The target is an HNH endonuclease: MQEEWREIAEFPGYSVSNAGGVRNDDTGRIMARQVNGRGIVYVGVCKRGPDSLVVQHKRSVSVLVAQTFVPQPSEEFDTPIHLDGDRFNNDVTNILWRPRWFAIKYGQQFQQDGPSFNRPVQIIETEEVYESSWDAATKLGLLDREIAMSVMSRCYVWPIFQHFRLLDRK

The starting nanobody, numbered sequentially along its chain: EVQLVESGGGLVQAGGSLRLSCAASGSISRVLQVGWYRQAPGKQRVVVASIFSSGNTIYSNSVKGRFTISRDNAKNTVYLQMNSLKPEDTAVYYCWLRGPRGASYWGQGTQVTVSS

In silico complex, binder last:
Amino acid sequence: MQEEWREIAEFPGYSVSNAGGVRNDDTGRIMARQVNGRGIVYVGVCKRGPDSLVVQHKRSVSVLVAQTFVPQPSEEFDTPIHLDGDRFNNDVTNILWRPRWFAIKYGQQFQQDGPSFNRPVQIIETEEVYESSWDAATKLGLLDREIAMSVMSRCYVWPIFQHFRLLDRK
Amino acid sequence: EVQLVESGGGLVQAGGSLRLSCAASGSISRVLQVGWYRQAPGKQRVVVASIFSSGNTIYSNSVKGRFTISRDNAKNTVYLQMNSLKPEDTAVYYCWLRGPRGASYWGQGTQVTVSS
């Protein structure tokens, strides 16, 4: 995918790329990424405040990428997640919007010891097959535990509103 | 790759109706989701409505009760019926599709302008 740059609506004069770059458009400088104590990757960007003074703000790179490139399903989906769990991978293909409560659970699942099902699972409605419940979870931004619940109890997996089943041997 | 083509936009008076259509180059019956987003001048592209392959629908709060999303899987077409249009609905409307493995595809957009 070719790198694409778009203006950041909140910060005139800055652009963000679909690969997670942030650029000062006047100077051409790529803004240095920084990491805070919670592991969030951010940049410093400036805009003119209400009193006409230039004020520096810190902004999460994932938030800038998500606001610019990622479809937001509803207003409550206000927190970006990293699909692969790597906070430094701010490529647009690795970022989705989720509610804050979901984003916390999504990040926590990267501490689990393997997938709920280490064999192929299928979305019933689309017939798409994934190599494991974890494969589906990290490709679609889902909770692995909810995929398992869908297999066992035939409930929807939020927020895609689809059902999963286990497949027999390949 | 899926190509999406929107049609049905135009100029309409407040209180009027329009129906948008989105024709897909491939099957829409086995994708995760298809829907409509809109972008007003100087604003971010935001969700209007979407429909999942399961049949479930989602609407933004600003359009609930006025807009209806539907699909015709045999024609690979998604519709947005827009009733009781307001000047605030003025935007470019984009058809959007999320494929079964999560990739996003966008149409080129169709302009809707609602005059007071």

All structures and binding effects described here come from computed predictions, not measurements.

## Trial 1: V31I, R98H, G99L, R101G

The binder's Val31 grazed target Thr126, and its Gly99 had no steady partner. Its Arg98 hydrogen-bonded to the target's Leu140 backbone, close to the target's own Arg98. Binder Arg101 salt-bridged to target Glu128, packed against Tyr130 and bonded to the Val129 backbone.

This form was predicted to grip the target less tightly, so the starting nanobody remained the working design. No reliable pose emerged; losing the arginine contacts was a plausible cause.

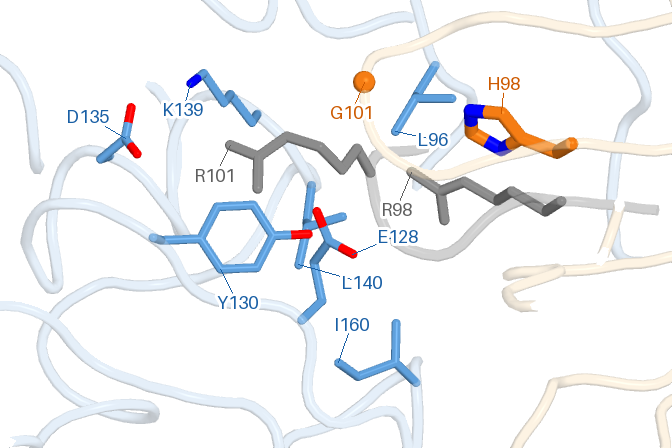
R101G and R98H are shown near target Glu128, Tyr130 and Leu140, with old side chains gray, new ones orange and target residues blue. Each close-up shows one of several predicted models, with close polar atoms joined by dashes; the text goes by what most predictions agree on, which may be fewer bonds.

## Trial 2: S54G, I58L

In CDR2, Ser54 lay against target Glu125 and Tyr156 and bonded to the Phe161 backbone, while binder Ile58 skimmed target Pro73 and Phe161.

The pair seemed to help predicted binding greatly, and both were kept. In a shifted pose, Gly54 made a backbone-to-backbone hydrogen bond with target Ile160, and Leu58 settled against target Pro73, Ser74 and Phe77. The like-charged Arg98 residues of binder and target also parted. Glycine probably allowed a closer backbone approach and leucine a better fit, though neither was tested alone.

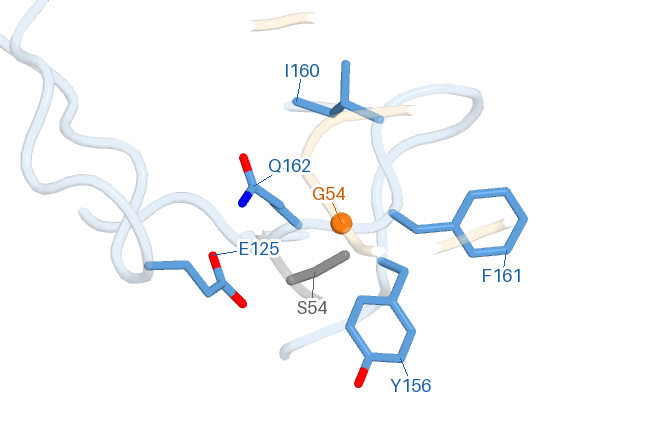
S54G is shown with target Glu125, Tyr156, Ile160 and Phe161.

## Trial 3: R98H, G102E

In CDR3, Arg98 now rested on target Leu96, while Gly102 made no lasting contact.

The modelled interaction gained strength over the working design, and both mutations were carried forward. His98 met target Pro71 as well as Leu96, whereas Glu102 only brushed target Thr93. A compact ring may suit that nonpolar patch better than a long cation.

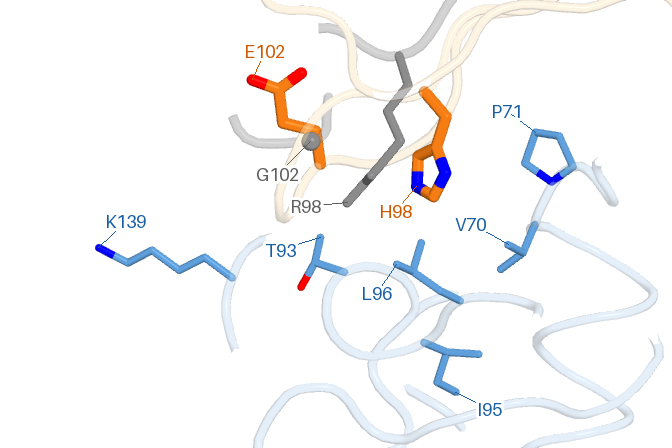
R98H and G102E are shown with target Pro71, Thr93 and Leu96.

## Trial 4: L32T, S53I, W96V, S104M

Binder Leu32 touched target Leu140, and Ser53 hydrogen-bonded to target Gln162. The binder's Trp96 and Ser104 lay against target Pro71, the serine also bonding to the Phe69 backbone.

Put simply, these mutations made the binder stick far less tightly in the prediction, and they were dropped. The pose moved: Val96 lost target Pro71, Thr32 made only glancing contacts, and Ile53 and Met104 packed without the serines' hydrogen bonds. Any of these losses could have contributed.

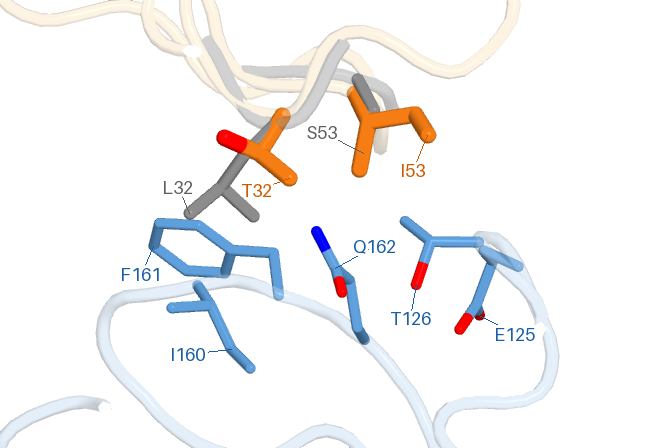
S53I and L32T are shown near target Thr126 and Gln162, with the old binder overlaid on the new pose.

## Trial 5: L58I, H98R, E102G, S104N

Three reversions removed Leu58 from target Pro73, Ser74 and Phe77, His98 from target Pro71 and Leu96, and Glu102 from beside target Thr93. The fourth mutation replaced the serine bonded to target Phe69.

This form was predicted to grip much less tightly and was discarded. It had no dependable pose, but undoing earlier gains probably contributed.

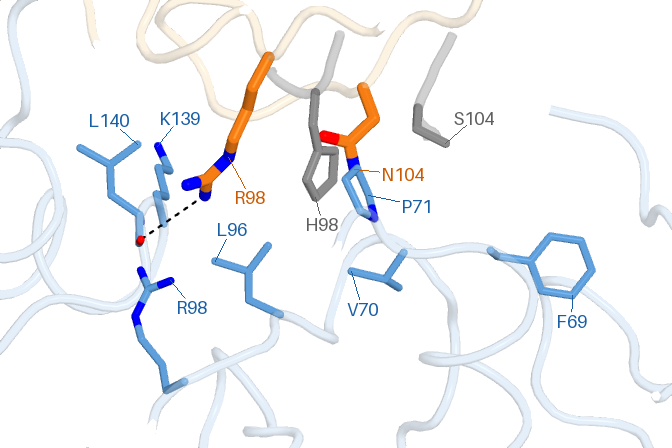
H98R and S104N are shown with target Phe69, Pro71 and Leu96.

## Trial 6: Q33W, N56Q

Gln33 in CDR1 scarcely reached target Pro71 and Pro73. Asn56 in CDR2 bonded to the target's Pro159 backbone and lay against Phe161.

The pair appeared to hurt computed binding badly and was not kept. Trp33 covered both prolines, but Gln56 lost the hydrogen bond, and binder Phe52 traded target Phe77 and Ile160 for Phe161. The larger side chains may have disturbed the seating of CDR2.

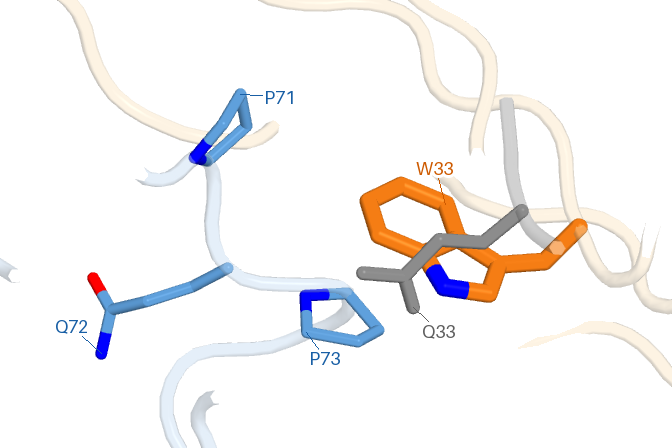
Q33W is shown with target Pro71, Gln72 and Pro73.

## Trial 7: S50I, G55R

In CDR2, Ser50 sat against target Pro73 and bonded to its backbone, while Gly55 just reached target Ile160.

The predicted interaction lost much of its strength, leaving the working design unchanged. No trustworthy pose was found. Isoleucine lacks the bonding hydroxyl, and arginine may have crowded the loop.

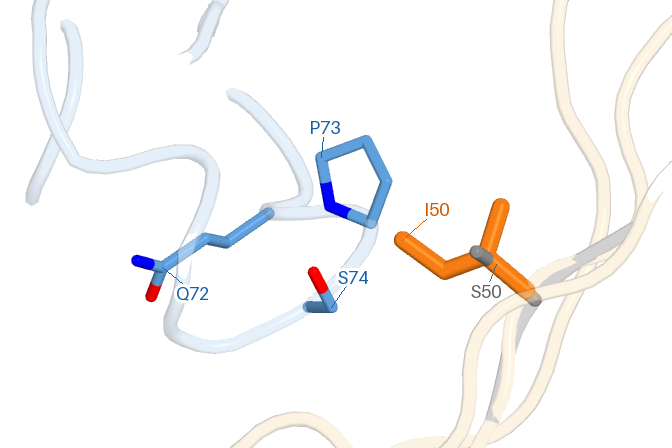
S50I is shown near target Gln72, Pro73 and Ser74, with the variant overlaid on the earlier pose.

## Trial 8: S50D, H98F, P100L, E102D

Binder Ser50 held target Pro73. In CDR3, His98 touched target Pro71 and Leu96, Pro100 met target Leu140, and Glu102 grazed target Thr93.

Together, the mutations were expected to make the binder stick far less tightly, and they were set aside. Without a credible pose the cause stayed uncertain, although burying aspartate against a proline could be costly.

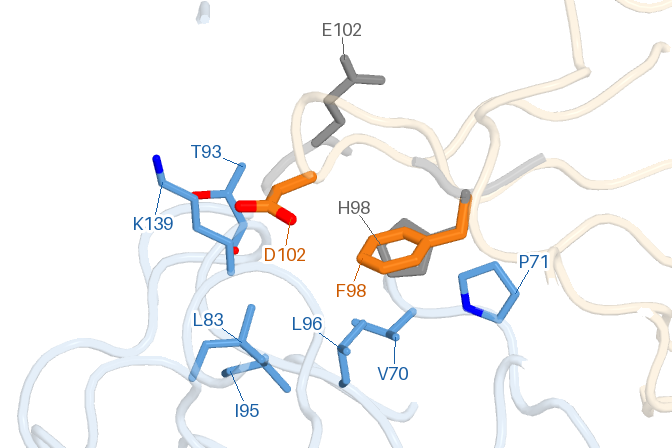
H98F and E102D are shown near target Pro71, Thr93 and Leu96, with the variant overlaid on the earlier pose.

## Trial 9: L32I, G54T

Binder Leu32 leaned on target Leu140, and Gly54 made its backbone bond with target Ile160.

This form gripped far less tightly in the model, found no reliable pose and was dropped. Threonine may have obstructed the close approach that glycine allowed, though L32I could share the blame.

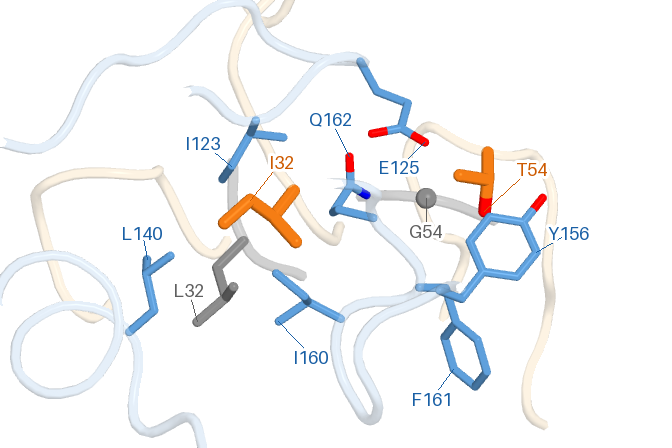
G54T and L32I are shown with target Leu140, Ile160 and Gln162.

## Trial 10: R101Y

Arg101 in CDR3 lay along target Leu83 and Lys139 and hydrogen-bonded to the Thr138 backbone.

This mutation alone seemed to hurt predicted binding severely, so arginine stayed. Tyr101 packed against target Tyr130 and Lys139 but gave up Leu83 and the backbone bond. The site appeared to favor arginine's flexible reach and hydrogen-bond donors.

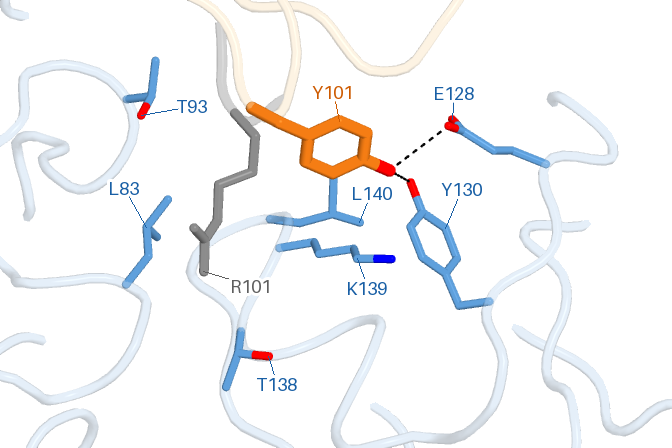
R101Y is shown with target Leu83, Tyr130, Thr138 and Lys139.

## Trial 11: P100V

The neighboring binder residue, Pro100, rested on target Leu140.

The computed interaction gained strength, and valine entered the working design. Val100 contacted both Lys139 and Leu140 of the target. In CDR1, Arg30 picked up target Tyr130 and Leu32 reached target Leu96. Removing proline's backbone constraint may have let the loop settle while keeping a nonpolar contact.

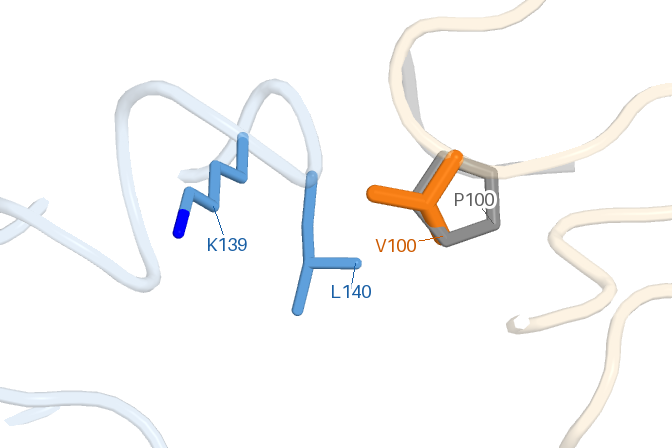
P100V is shown with target Lys139 and Leu140.

## Trial 12: L32A, L58K

Binder Leu32 now touched target Leu96, and Leu58 covered target Pro73, Ser74 and Phe77.

In short, the pair was predicted to make the binder stick much less tightly, and both leucines stayed. No convincing pose resulted. Shrinking one hydrophobic contact and putting a charge into the other were both plausible penalties.

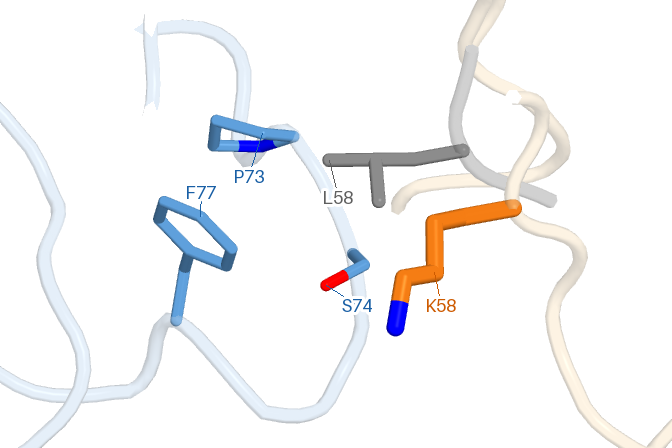
L58K is shown with target Pro73, Ser74 and Phe77.

## Trial 13: R30N, S50T, A103P, S104A

Binder Arg30 contacted target Glu128 and Tyr130, and Ala103 brushed target Val92 and Thr93. The binder's Ser50 and Ser104 bonded to the target backbone at Pro73 and Phe69, respectively.

This form was predicted to grip more tightly, and all four mutations were kept. Thr50 preserved its bond, Ala104 lost its bond but stayed on target Pro71, and Asn30 and Pro103 made only light contacts. Binder Ser53 added a backbone bond to target Gln162, while Arg101 bonded to target Thr138 rather than Thr93 and Asn94. These contacts did not clearly explain the gain.

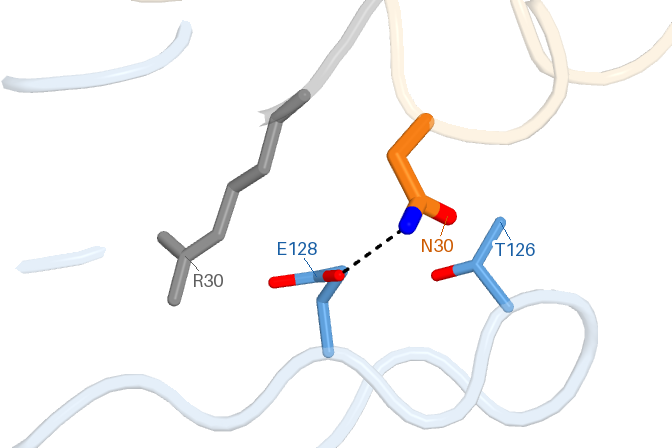
R30N is shown near target Thr126 and Glu128, with the old binder overlaid on the new pose.

## Trial 14: R101E, A104R

Binder Arg101 engaged target Leu83, Thr138 and Lys139, while Ala104 sat on target Pro71.

The pair seemed to hurt modelled binding greatly and was rejected. Glu101 salt-bridged to target Lys139, and Arg104 bonded to the target backbone at Val92 and Ile95. However, the contacts with target Leu83 and Thr138 disappeared, and binder Leu32, Phe52 and His98 each lost packing. The new polar contacts apparently could not repay those losses.

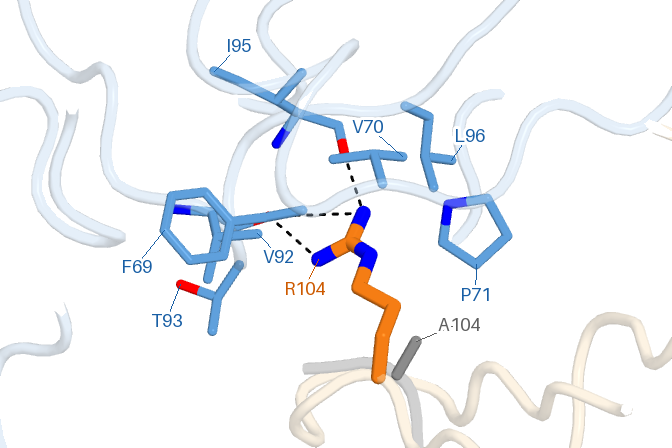
A104R is shown with target Val70, Pro71, Val92 and Ile95.

## Trial 15: N30R

Asn30 in CDR1 only skimmed target Glu128.

The predicted interaction kept about the strength of the working design, which retained asparagine. Arg30 formed a salt bridge with target Glu128, but binder Phe52 lost target Ile160, and Ser53 lost its backbone bond to target Gln162. These effects may have cancelled, and R30N was probably not the source of the gain in trial 13.

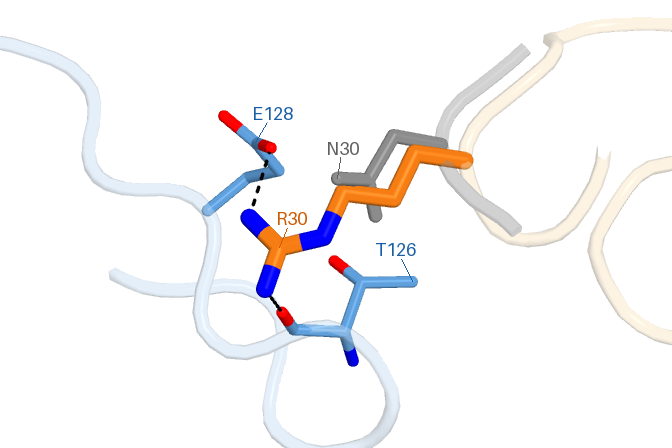
N30R is shown with target Thr126 and Glu128.

## Trial 16: N30Y, G54S, H98N, R101F

Binder Asn30 lay near target Glu128, Gly54 bonded to target Ile160, His98 touched target Pro71, and Arg101 held target Leu83, Thr138 and Lys139.

These mutations made the binder stick far less tightly in the calculation and were dropped. No pose could be trusted, but losing Gly54 and Arg101 echoed trials 9 and 10.

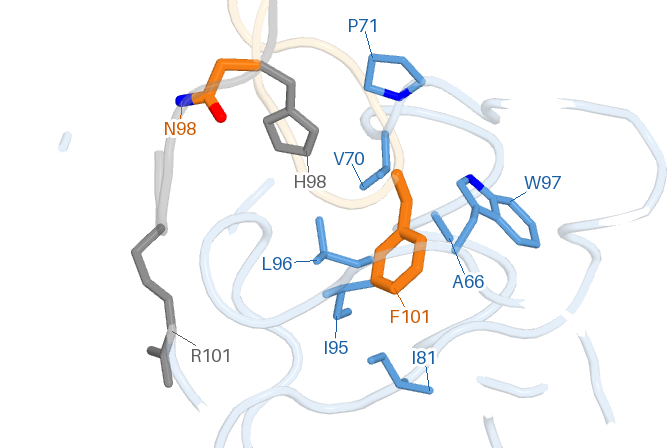
R101F and H98N are shown near target Pro71, Ile95 and Leu96, with the variant overlaid on the earlier pose.

## Trial 17: W96E, H98V, R101D, A104V

Binder Trp96, His98 and Ala104 all met target Pro71, while Arg101 bonded to the target's Thr138 backbone.

This form was predicted to grip far less tightly and was not kept. It gave no dependable pose; removing two rings from around the proline and replacing the arginine were likely causes.

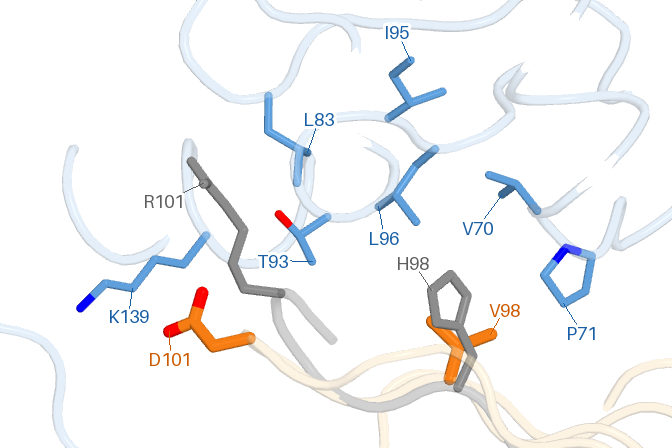
R101D and H98V are shown with target Pro71, Leu83 and Lys139.

## What the predictions favor

The best design came from trial 13 and was predicted to bind far better than the start. It carried R30N, S50T, S54G, I58L, R98H, P100V, G102E, A103P and S104A.

Its sequence: EVQLVESGGGLVQAGGSLRLSCAASGSISNVLQVGWYRQAPGKQRVVVATIFSGGNTLYSNSVKGRFTISRDNAKNTVYLQMNSLKPEDTAVYYCWLHGVREPAYWGQGTQVTVSS

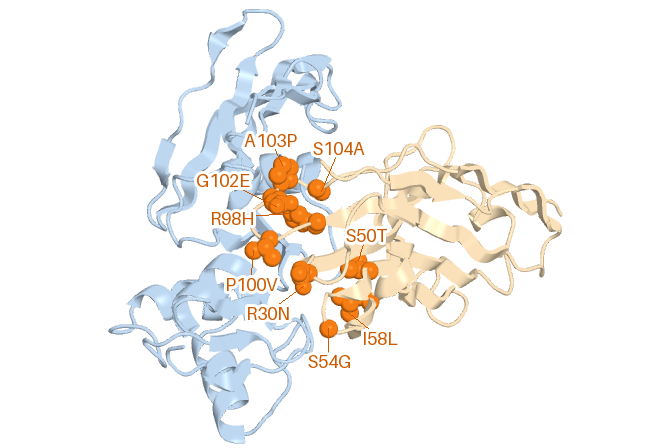
The whole final complex is shown with the target pale blue, the binder pale orange and the mutated side chains as orange spheres.

The predictions favored close packing around two target prolines. Pro71 was surrounded by the binder's Tyr37, Trp96, His98 and Trp106 rings and a small Ala104. Pro73 was covered by binder Val47, Phe52 and Leu58, with a small hydroxyl side chain at position 50 bonding to its backbone.

Along target Pro159 to Gln162, the favored binder had glycine at 54 and short hydrogen-bonding side chains at 53 and 56. Elsewhere it had leucine at 32 against target Leu96, valine at 100 against target Lys139 and Leu140, and arginine at 101 reaching the target's Thr138 backbone. Binder position 30 accepted either asparagine or arginine.

Single mutations supported the choices at 100 and 101; the other preferences were inferred from contacts and combined changes. On that evidence, the predictions argued against replacing binder Arg101, enlarging Gly54, shrinking Leu32 or Trp96, putting charge at 50 or 58, or gaining a salt bridge at the expense of existing packing.